# Minibinder substitutions against a Bifidobacterium DUF3168 domain-containing protein

Target sequence: MTSMVLVQRTALMDTLTDMLDDLVASVSIDSALVHPQPGKVAIYIEPPYVEYPTWDGAPDITWTLDIVAGTPATQATALDYIIDAIDRLAAKGLNINKAQPVEWNLAGTGTLAGYQVTLNPLEIIEAEE

Starting binder sequence: NQRIEGFDREAVRSMNDAEIEAYVDMLLRRFDAEERGLPPGDVTAEEARRRNPFVYRVLLAFAFEVRAER

Predicted complex (target, then binder):
């Protein structure tokens, strides 16, 4: 049986790819593979924050996405693409908790403006009533 | 106390073959409706406003795993 963290990570990568389509150049779990392209965003999925509220229950898993675009020279345009991507994710139903501006440092590229998007944990438990 | 997509793994594992197939069919219909932006036929308006393809992918992955173990 595959762990819930790994199940969710795979589903999240597929969801981001499908929701963003041509707006995303890459969705990676390795920050070294985050490669912004002109007119597109790149997403790094951080290792999740995991809590075990009970010894025998499912974990609470909080995912965080780092969304970047462009080059240091094109930051105003890059932010437009990042905001468009976040708007698309929210409109398509991704349960976003918050989106916060951050600086992202890529080896060989320099510093990019980006957004750190935190998702609410999935509620995969017994139905109400 | 807010529960949006309630299920637990033990409830899914307790389903017989007919129940698991009906559950998978329901999940596929909801996922397909969300992908196309269509009104869902079998969820409340509140659930529909959430538009949760990620949730349905997770639920389907688990349901497929349970079905494969049969």

Nothing here was measured: all structures and binding effects are computational predictions.

## The binder's helices and flanking residues

Trial 1 makes the substitution R50S in helix 3 of the starting binder, the initial parent, and predicted binding is essentially unchanged. Neither arginine nor serine keeps a contact with the target, which probably explains why the charge is dispensable. The parent is kept.

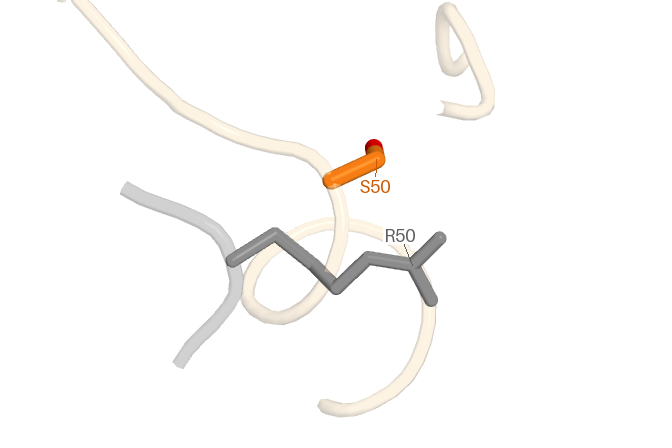
R50S with the parent overlaid on the variant's pose, the old side chain in gray and the new in orange; target residues, blue in other close-ups, are too distant to be drawn. Each close-up shows one of several predicted models, with close polar atoms joined by dashes; the text counts only contacts that most of the models share.

Trial 2 combines R3I in strand 1 with F54N and V55K in helix 4, and is predicted to impair binding. In the parent, R3 rests against target I125, V55 against target L122, and F54 among target Q8, A11, L12, T15, L94 and L122. The variant cannot be placed reliably and is dropped. Polar side chains facing this largely nonpolar patch are a plausible cause, though no substitution is isolated.

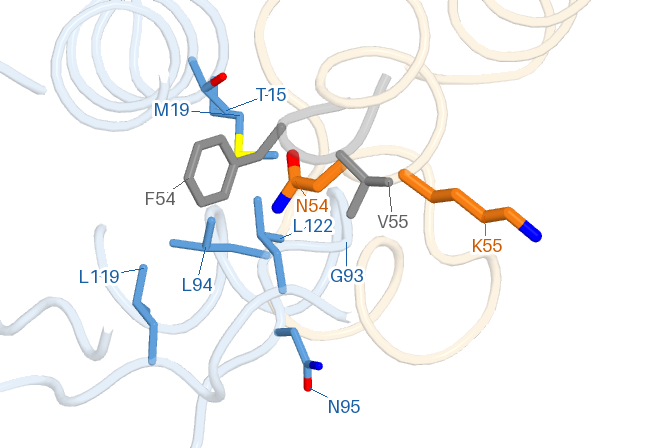
F54N and V55K overlaid on the parent's pose, near target T15, M19, L94 and L122.

In trial 3, R50L in helix 3 with F54Y and R57H in helix 4 is computed to be neutral. Binder Y54 keeps much of the phenylalanine's packing and hydrogen-bonds to the backbone of target Q8. Binder H57 still lies against target A11, D14 and T15, but loses the hydrogen bond to T15 and trades the salt bridge with target D18 for a hydrogen bond. The pose shifts, bringing binder F62 onto target T2 and V7 and taking binder V55 off target L122. Gains and losses may cancel, and the parent stays.

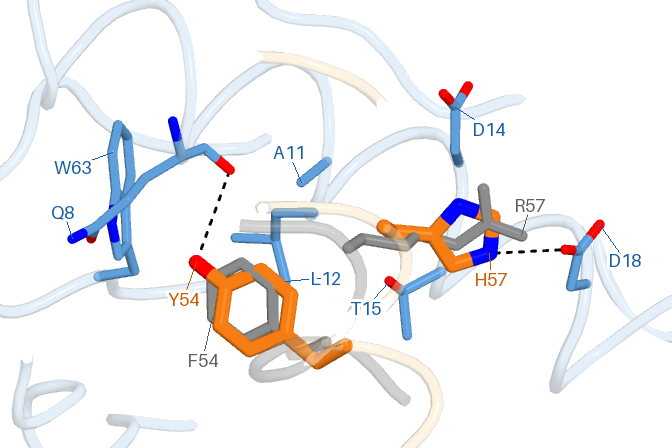
F54Y and R57H beside target Q8, A11, L12, D14, T15 and D18.

Trial 4 introduces E35S in helix 2, N52D in a loop and L59A in helix 4, with little effect on predicted binding. E35S removes a negative charge near target D18, while L59A gives up packing against target I124. Binder residue 52 only grazes the region around target G93 and N95 in either form. Relieved repulsion might offset lost packing, or both might be minor. Nothing is carried forward.

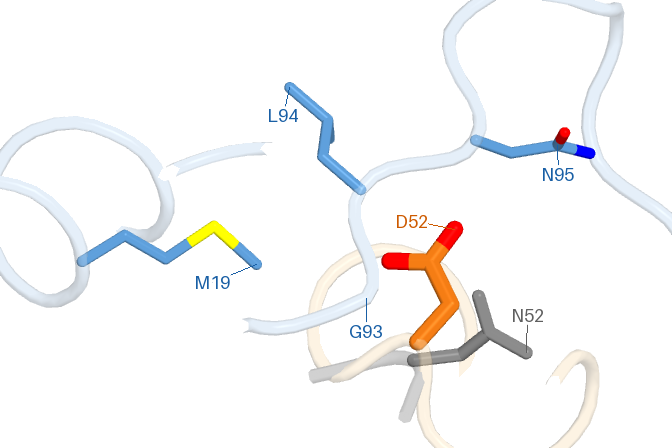
N52D near target M19, G93, L94 and N95.

Trial 5 brings together G6M in the loop after strand 1, R51Y in helix 3 and E65L in helix 4; computed binding stays level. Binder M6 and Y51 merely brush target I125. Binder E65 had touched target M1 and hydrogen-bonded to the backbone of target T2, whereas leucine, lacking a polar side chain, simply leans on T2. Elsewhere, binder R50 gains a salt bridge with target E123 and binder V55 leaves target L122. The parent is retained.

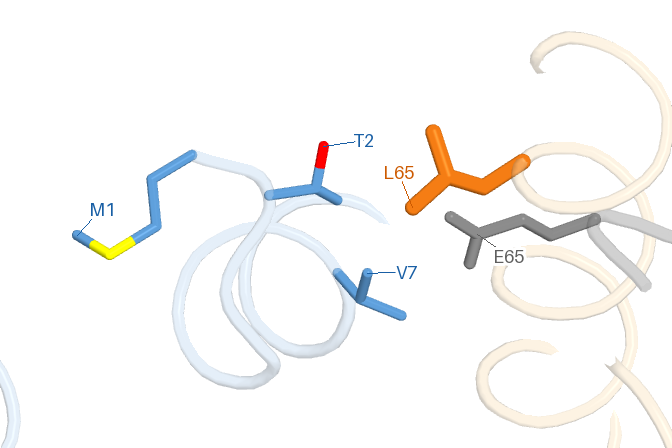
E65L beside target M1, T2 and V7.

Trial 6, with Q2S in strand 1, R51V in helix 3 and V55P in helix 4, is computed to be unfavorable. The parent's Q2 and R51 have little or no target contact, while its V55 meets target L122. Proline lacks a backbone NH and could distort this part of helix 4, but with combined substitutions and no dependable pose, that remains an inference. The set is discarded.

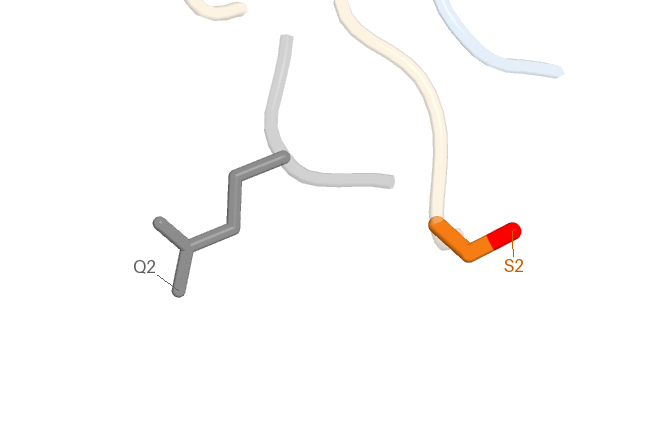
Q2S overlaid on the parent's pose, with no target residue near enough to draw.

## The binder's strand and loop along the target's C-terminal segment

Trial 7 tests D8Y in the loop after strand 1, which is predicted to impair binding. Binder D8 has only a glancing contact with target E126, and the variant's placement is uncertain, so contacts do not explain the result. Aspartate may help shape the turn into helix 1. It stays in the parent.

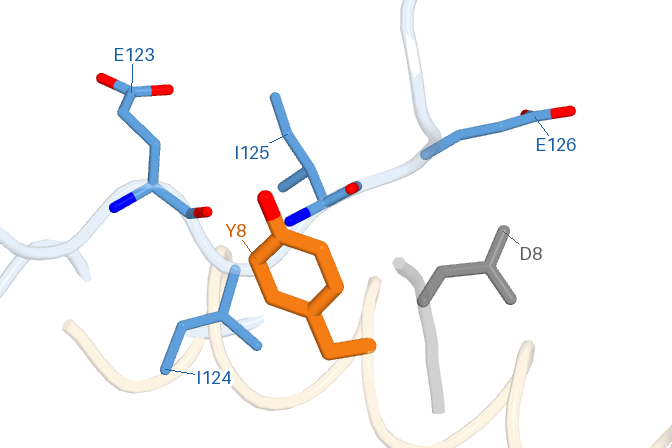
D8Y overlaid on the parent's pose, alongside target E123, I124, I125 and E126.

Trial 8 joins G6Y in the same loop to V55M and L59M in helix 4, leaving predicted binding about the same. Where binder G6 only skimmed target I125 and A127, tyrosine settles against target I124. Meanwhile, binder M59 loses the leucine's contact with I124, and binder M55 is only loosely near target L122 and E123. Nonpolar packing seems to be redistributed rather than increased, and the parent stands.

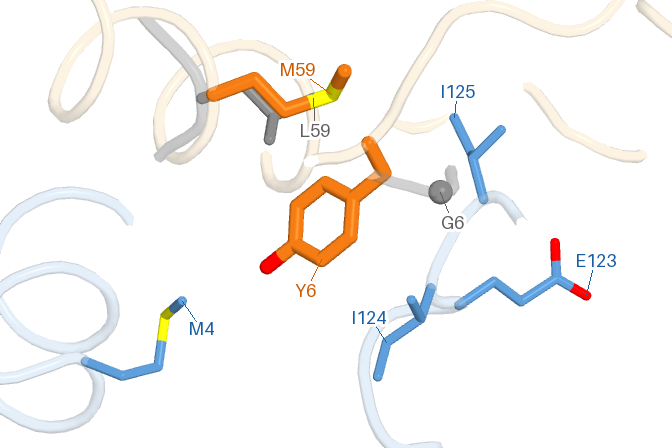
G6Y and L59M near target M4, E123, I124 and I125, with the parent overlaid on the variant's pose.

In trial 9, G6V alone is computed to be neutral. In a shifted pose, the valine forms a backbone hydrogen bond with target I125 and rests on target E126, while binder F7 reaches target M4. These added contacts bring no clear predicted benefit, and glycine is kept.

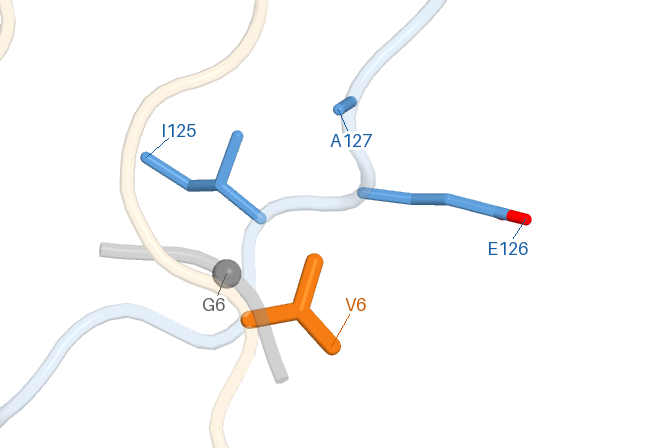
G6V beside target I125, E126 and A127.

Trial 10 makes F7Y in the loop, R9S in helix 1 and R50G in helix 3, and predicted binding hardly moves. As the pose shifts, binder Y7 keeps contact with target I124 and adds target M4, but loses the backbone hydrogen bonds to target I125 and E126. R9S removes a contact with target M1, and binder position 50 remains unengaged. The lost contacts appear replaceable; the parent is unchanged.

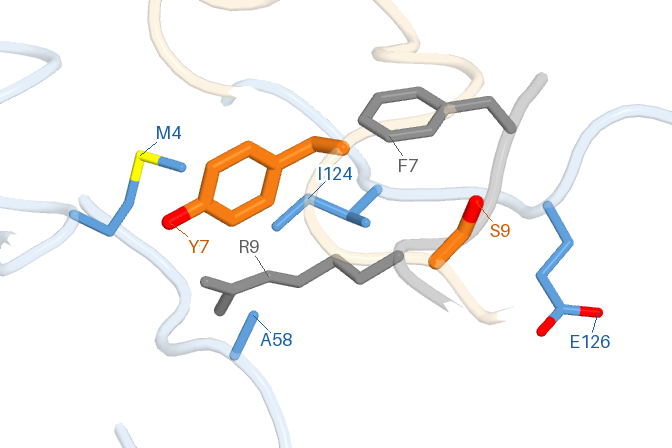
F7Y and R9S near target M4, A58, I124 and E126, with the parent overlaid on the variant's pose.

For trial 11, R3M and E5D in strand 1 plus R13E in helix 1 are computed to be unfavorable. In the parent, R3 lies on target I125, E5 skirts target E123 to I125, and R13 just reaches target M1. No trustworthy pose emerges for the variant, which is set aside. Making the binder more negative may suit the target's acidic tail poorly, although the individual effects are unknown.

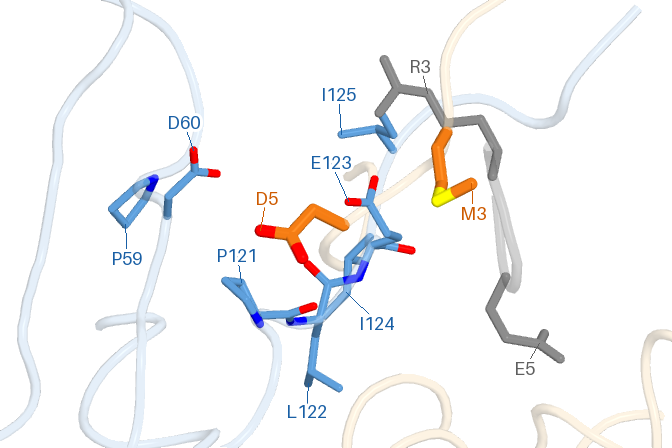
E5D and R3M overlaid on the parent's pose, near target D60 and P121 to I125.

## Nonpolar side chains facing the target's helix and strand

Trial 12 makes F54M in helix 4 and is predicted to impair binding. The parent's ring sits between target helix residues Q8, A11, L12 and T15 and target L94 and L122; the methionine variant has no well-defined placement. Since tyrosine is tolerated in trial 3 and asparagine belongs to an unfavorable set in trial 2, this site probably prefers a broad, rigid aromatic ring over hydrophobicity alone. Binder F54 stays.

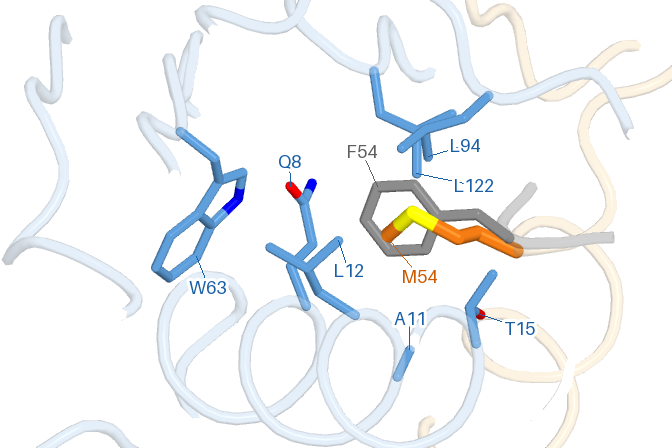
F54M among target Q8, A11, L12, T15, W63, L94 and L122.

Trial 13 places F7L in the loop, with no appreciable change in computed binding. Leucine meets target M4, giving up the packing against target I124 and the backbone hydrogen bonds to target I125 and E126. An aromatic ring seems optional here, but the parent keeps F7.

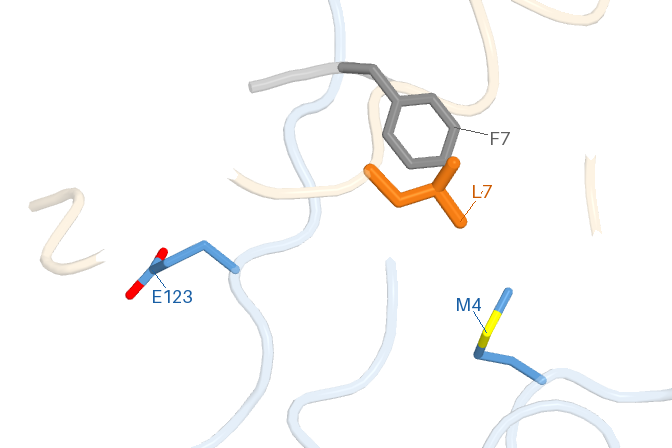
F7L near target M4 and E123, with the parent overlaid on the variant's pose.

In trial 14, F7W is also predicted to be neutral. Tryptophan loses the same contacts and only brushes target E126, suggesting that the parent depends little on this position. The substitution is not adopted.

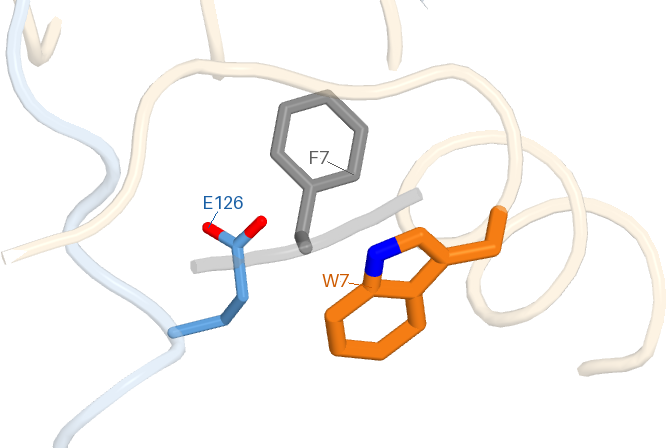
F7W near target E126, with the parent overlaid on the variant's pose.

Trial 15 tests V55I in helix 4, which is computed to be unfavorable. Valine sits against target L122, and the variant cannot be positioned with confidence. Size alone is an unlikely explanation, because methionine is tolerated within the trial 8 set. A flexible chain can perhaps move aside where the stiffer, branched isoleucine cannot. Valine remains.

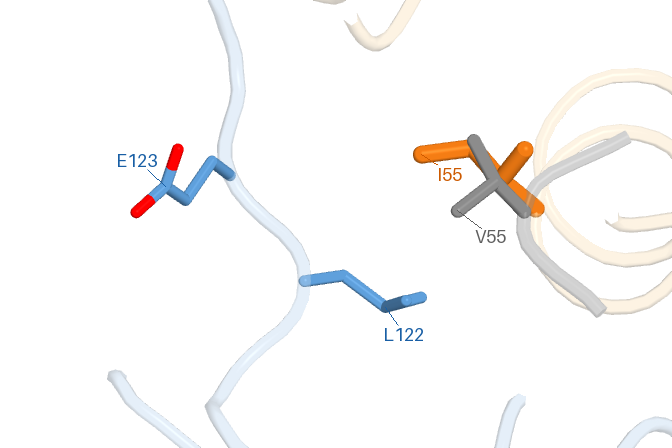
V55I beside target L122 and E123.

## The target's chain ends and the binder's periphery

Trial 16 combines E10R in helix 1 with A61G and F62Y in helix 4, and is predicted to improve binding. Binder E10 had no lasting target contact, whereas arginine lies against target E129 and forms a salt bridge with it, a charge match for the acidic tail. Binder Y62 rests on target T2, where phenylalanine only grazed target M1, and binder residue 61 stays marginally in touch with target V7.

The pose also shifts. Binder R3 meets target E123, and binder I4 gains a backbone hydrogen bond to E123 and packing with target L122, while binder E65 loses its hydrogen bond to the backbone of target T2. No substitution can be credited separately, and all three pass into the new parent.

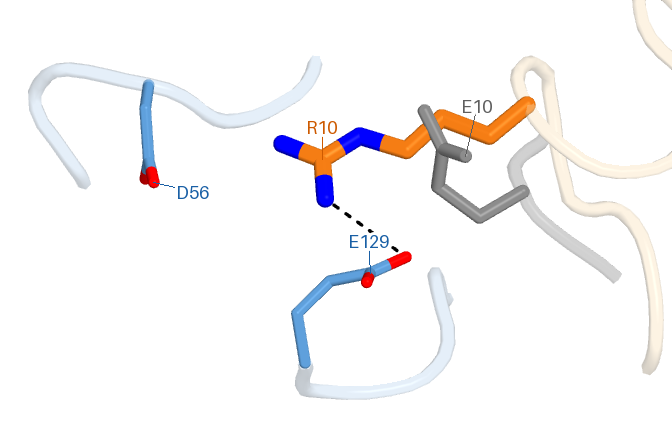
E10R with target D56 and E129.

Trial 17 adds the loop substitution D42E to this parent and is predicted to improve binding by a large margin. Neither aspartate nor glutamate holds a target contact, so the effect is presumably indirect. Binder Q2 gains a hydrogen bond to target N95, while binder I4 moves from target L122 to I124 and adds a backbone hydrogen bond to target I125. Binder E35 is no longer close to the like charge of target D18, and binder N52 loses a hydrogen bond to the backbone of target G93. Longer strand pairing and less repulsion could account for the gain, but the contacts do not show how D42E produces them. The substitution is kept.

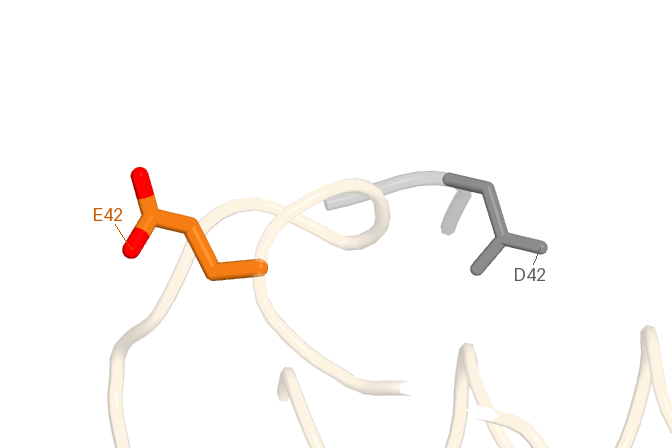
D42E with the parent overlaid on the variant's pose and no target residue near enough to draw.

## The interface as a whole

The best design carries E10R, D42E, A61G and F62Y. It is predicted to bind far better than the starting binder, and its interface is modelled with confidence.

Final binder sequence: NQRIEGFDRRAVRSMNDAEIEAYVDMLLRRFDAEERGLPPGEVTAEEARRRNPFVYRVLLGYAFEVRAER

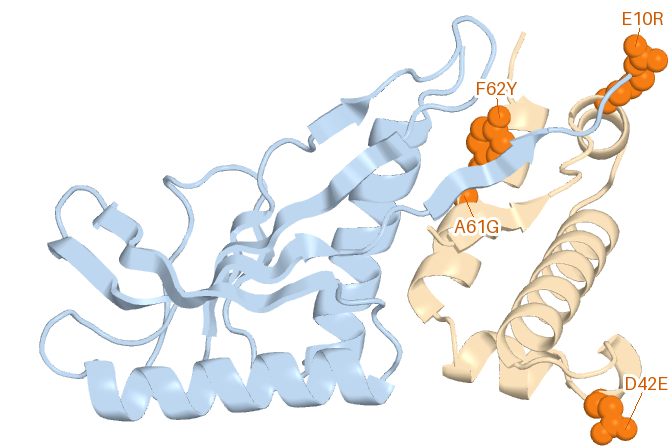
The final complex, with the target in pale blue, the binder in pale orange and side chains that differ from the start as orange spheres.

The predictions favor an interface built around binder helix 4. Position 54 calls for an aromatic ring against target Q8, A11, L12 and T15, and position 55 is suited by a compact valine against target L122. Binder P53, V58 and L59 extend this nonpolar face. Binder position 57 supplies a polar partner for target D18, and binder Y62 contacts target T2, M4, V7 and I124 while hydrogen-bonding to target E126. Binder E65 and E69 hydrogen-bond to target T2.

They also favor backbone pairing of binder Q2, I4, G6 and F7 along target P121 to A127, with positive side chains beside it: binder R3, R9 and R10 form salt bridges with target E123, E126 and E129, respectively. Binder positions 6, 7 and 50 tolerate varied side chains, at least in the starting design.

The predictions argue against losing the ring at binder position 54, and against V55I and D8Y. Less certainly, since they appear only in combinations, lysine or proline at binder position 55 and a more negative charge across strand 1 and helix 1 are also best avoided.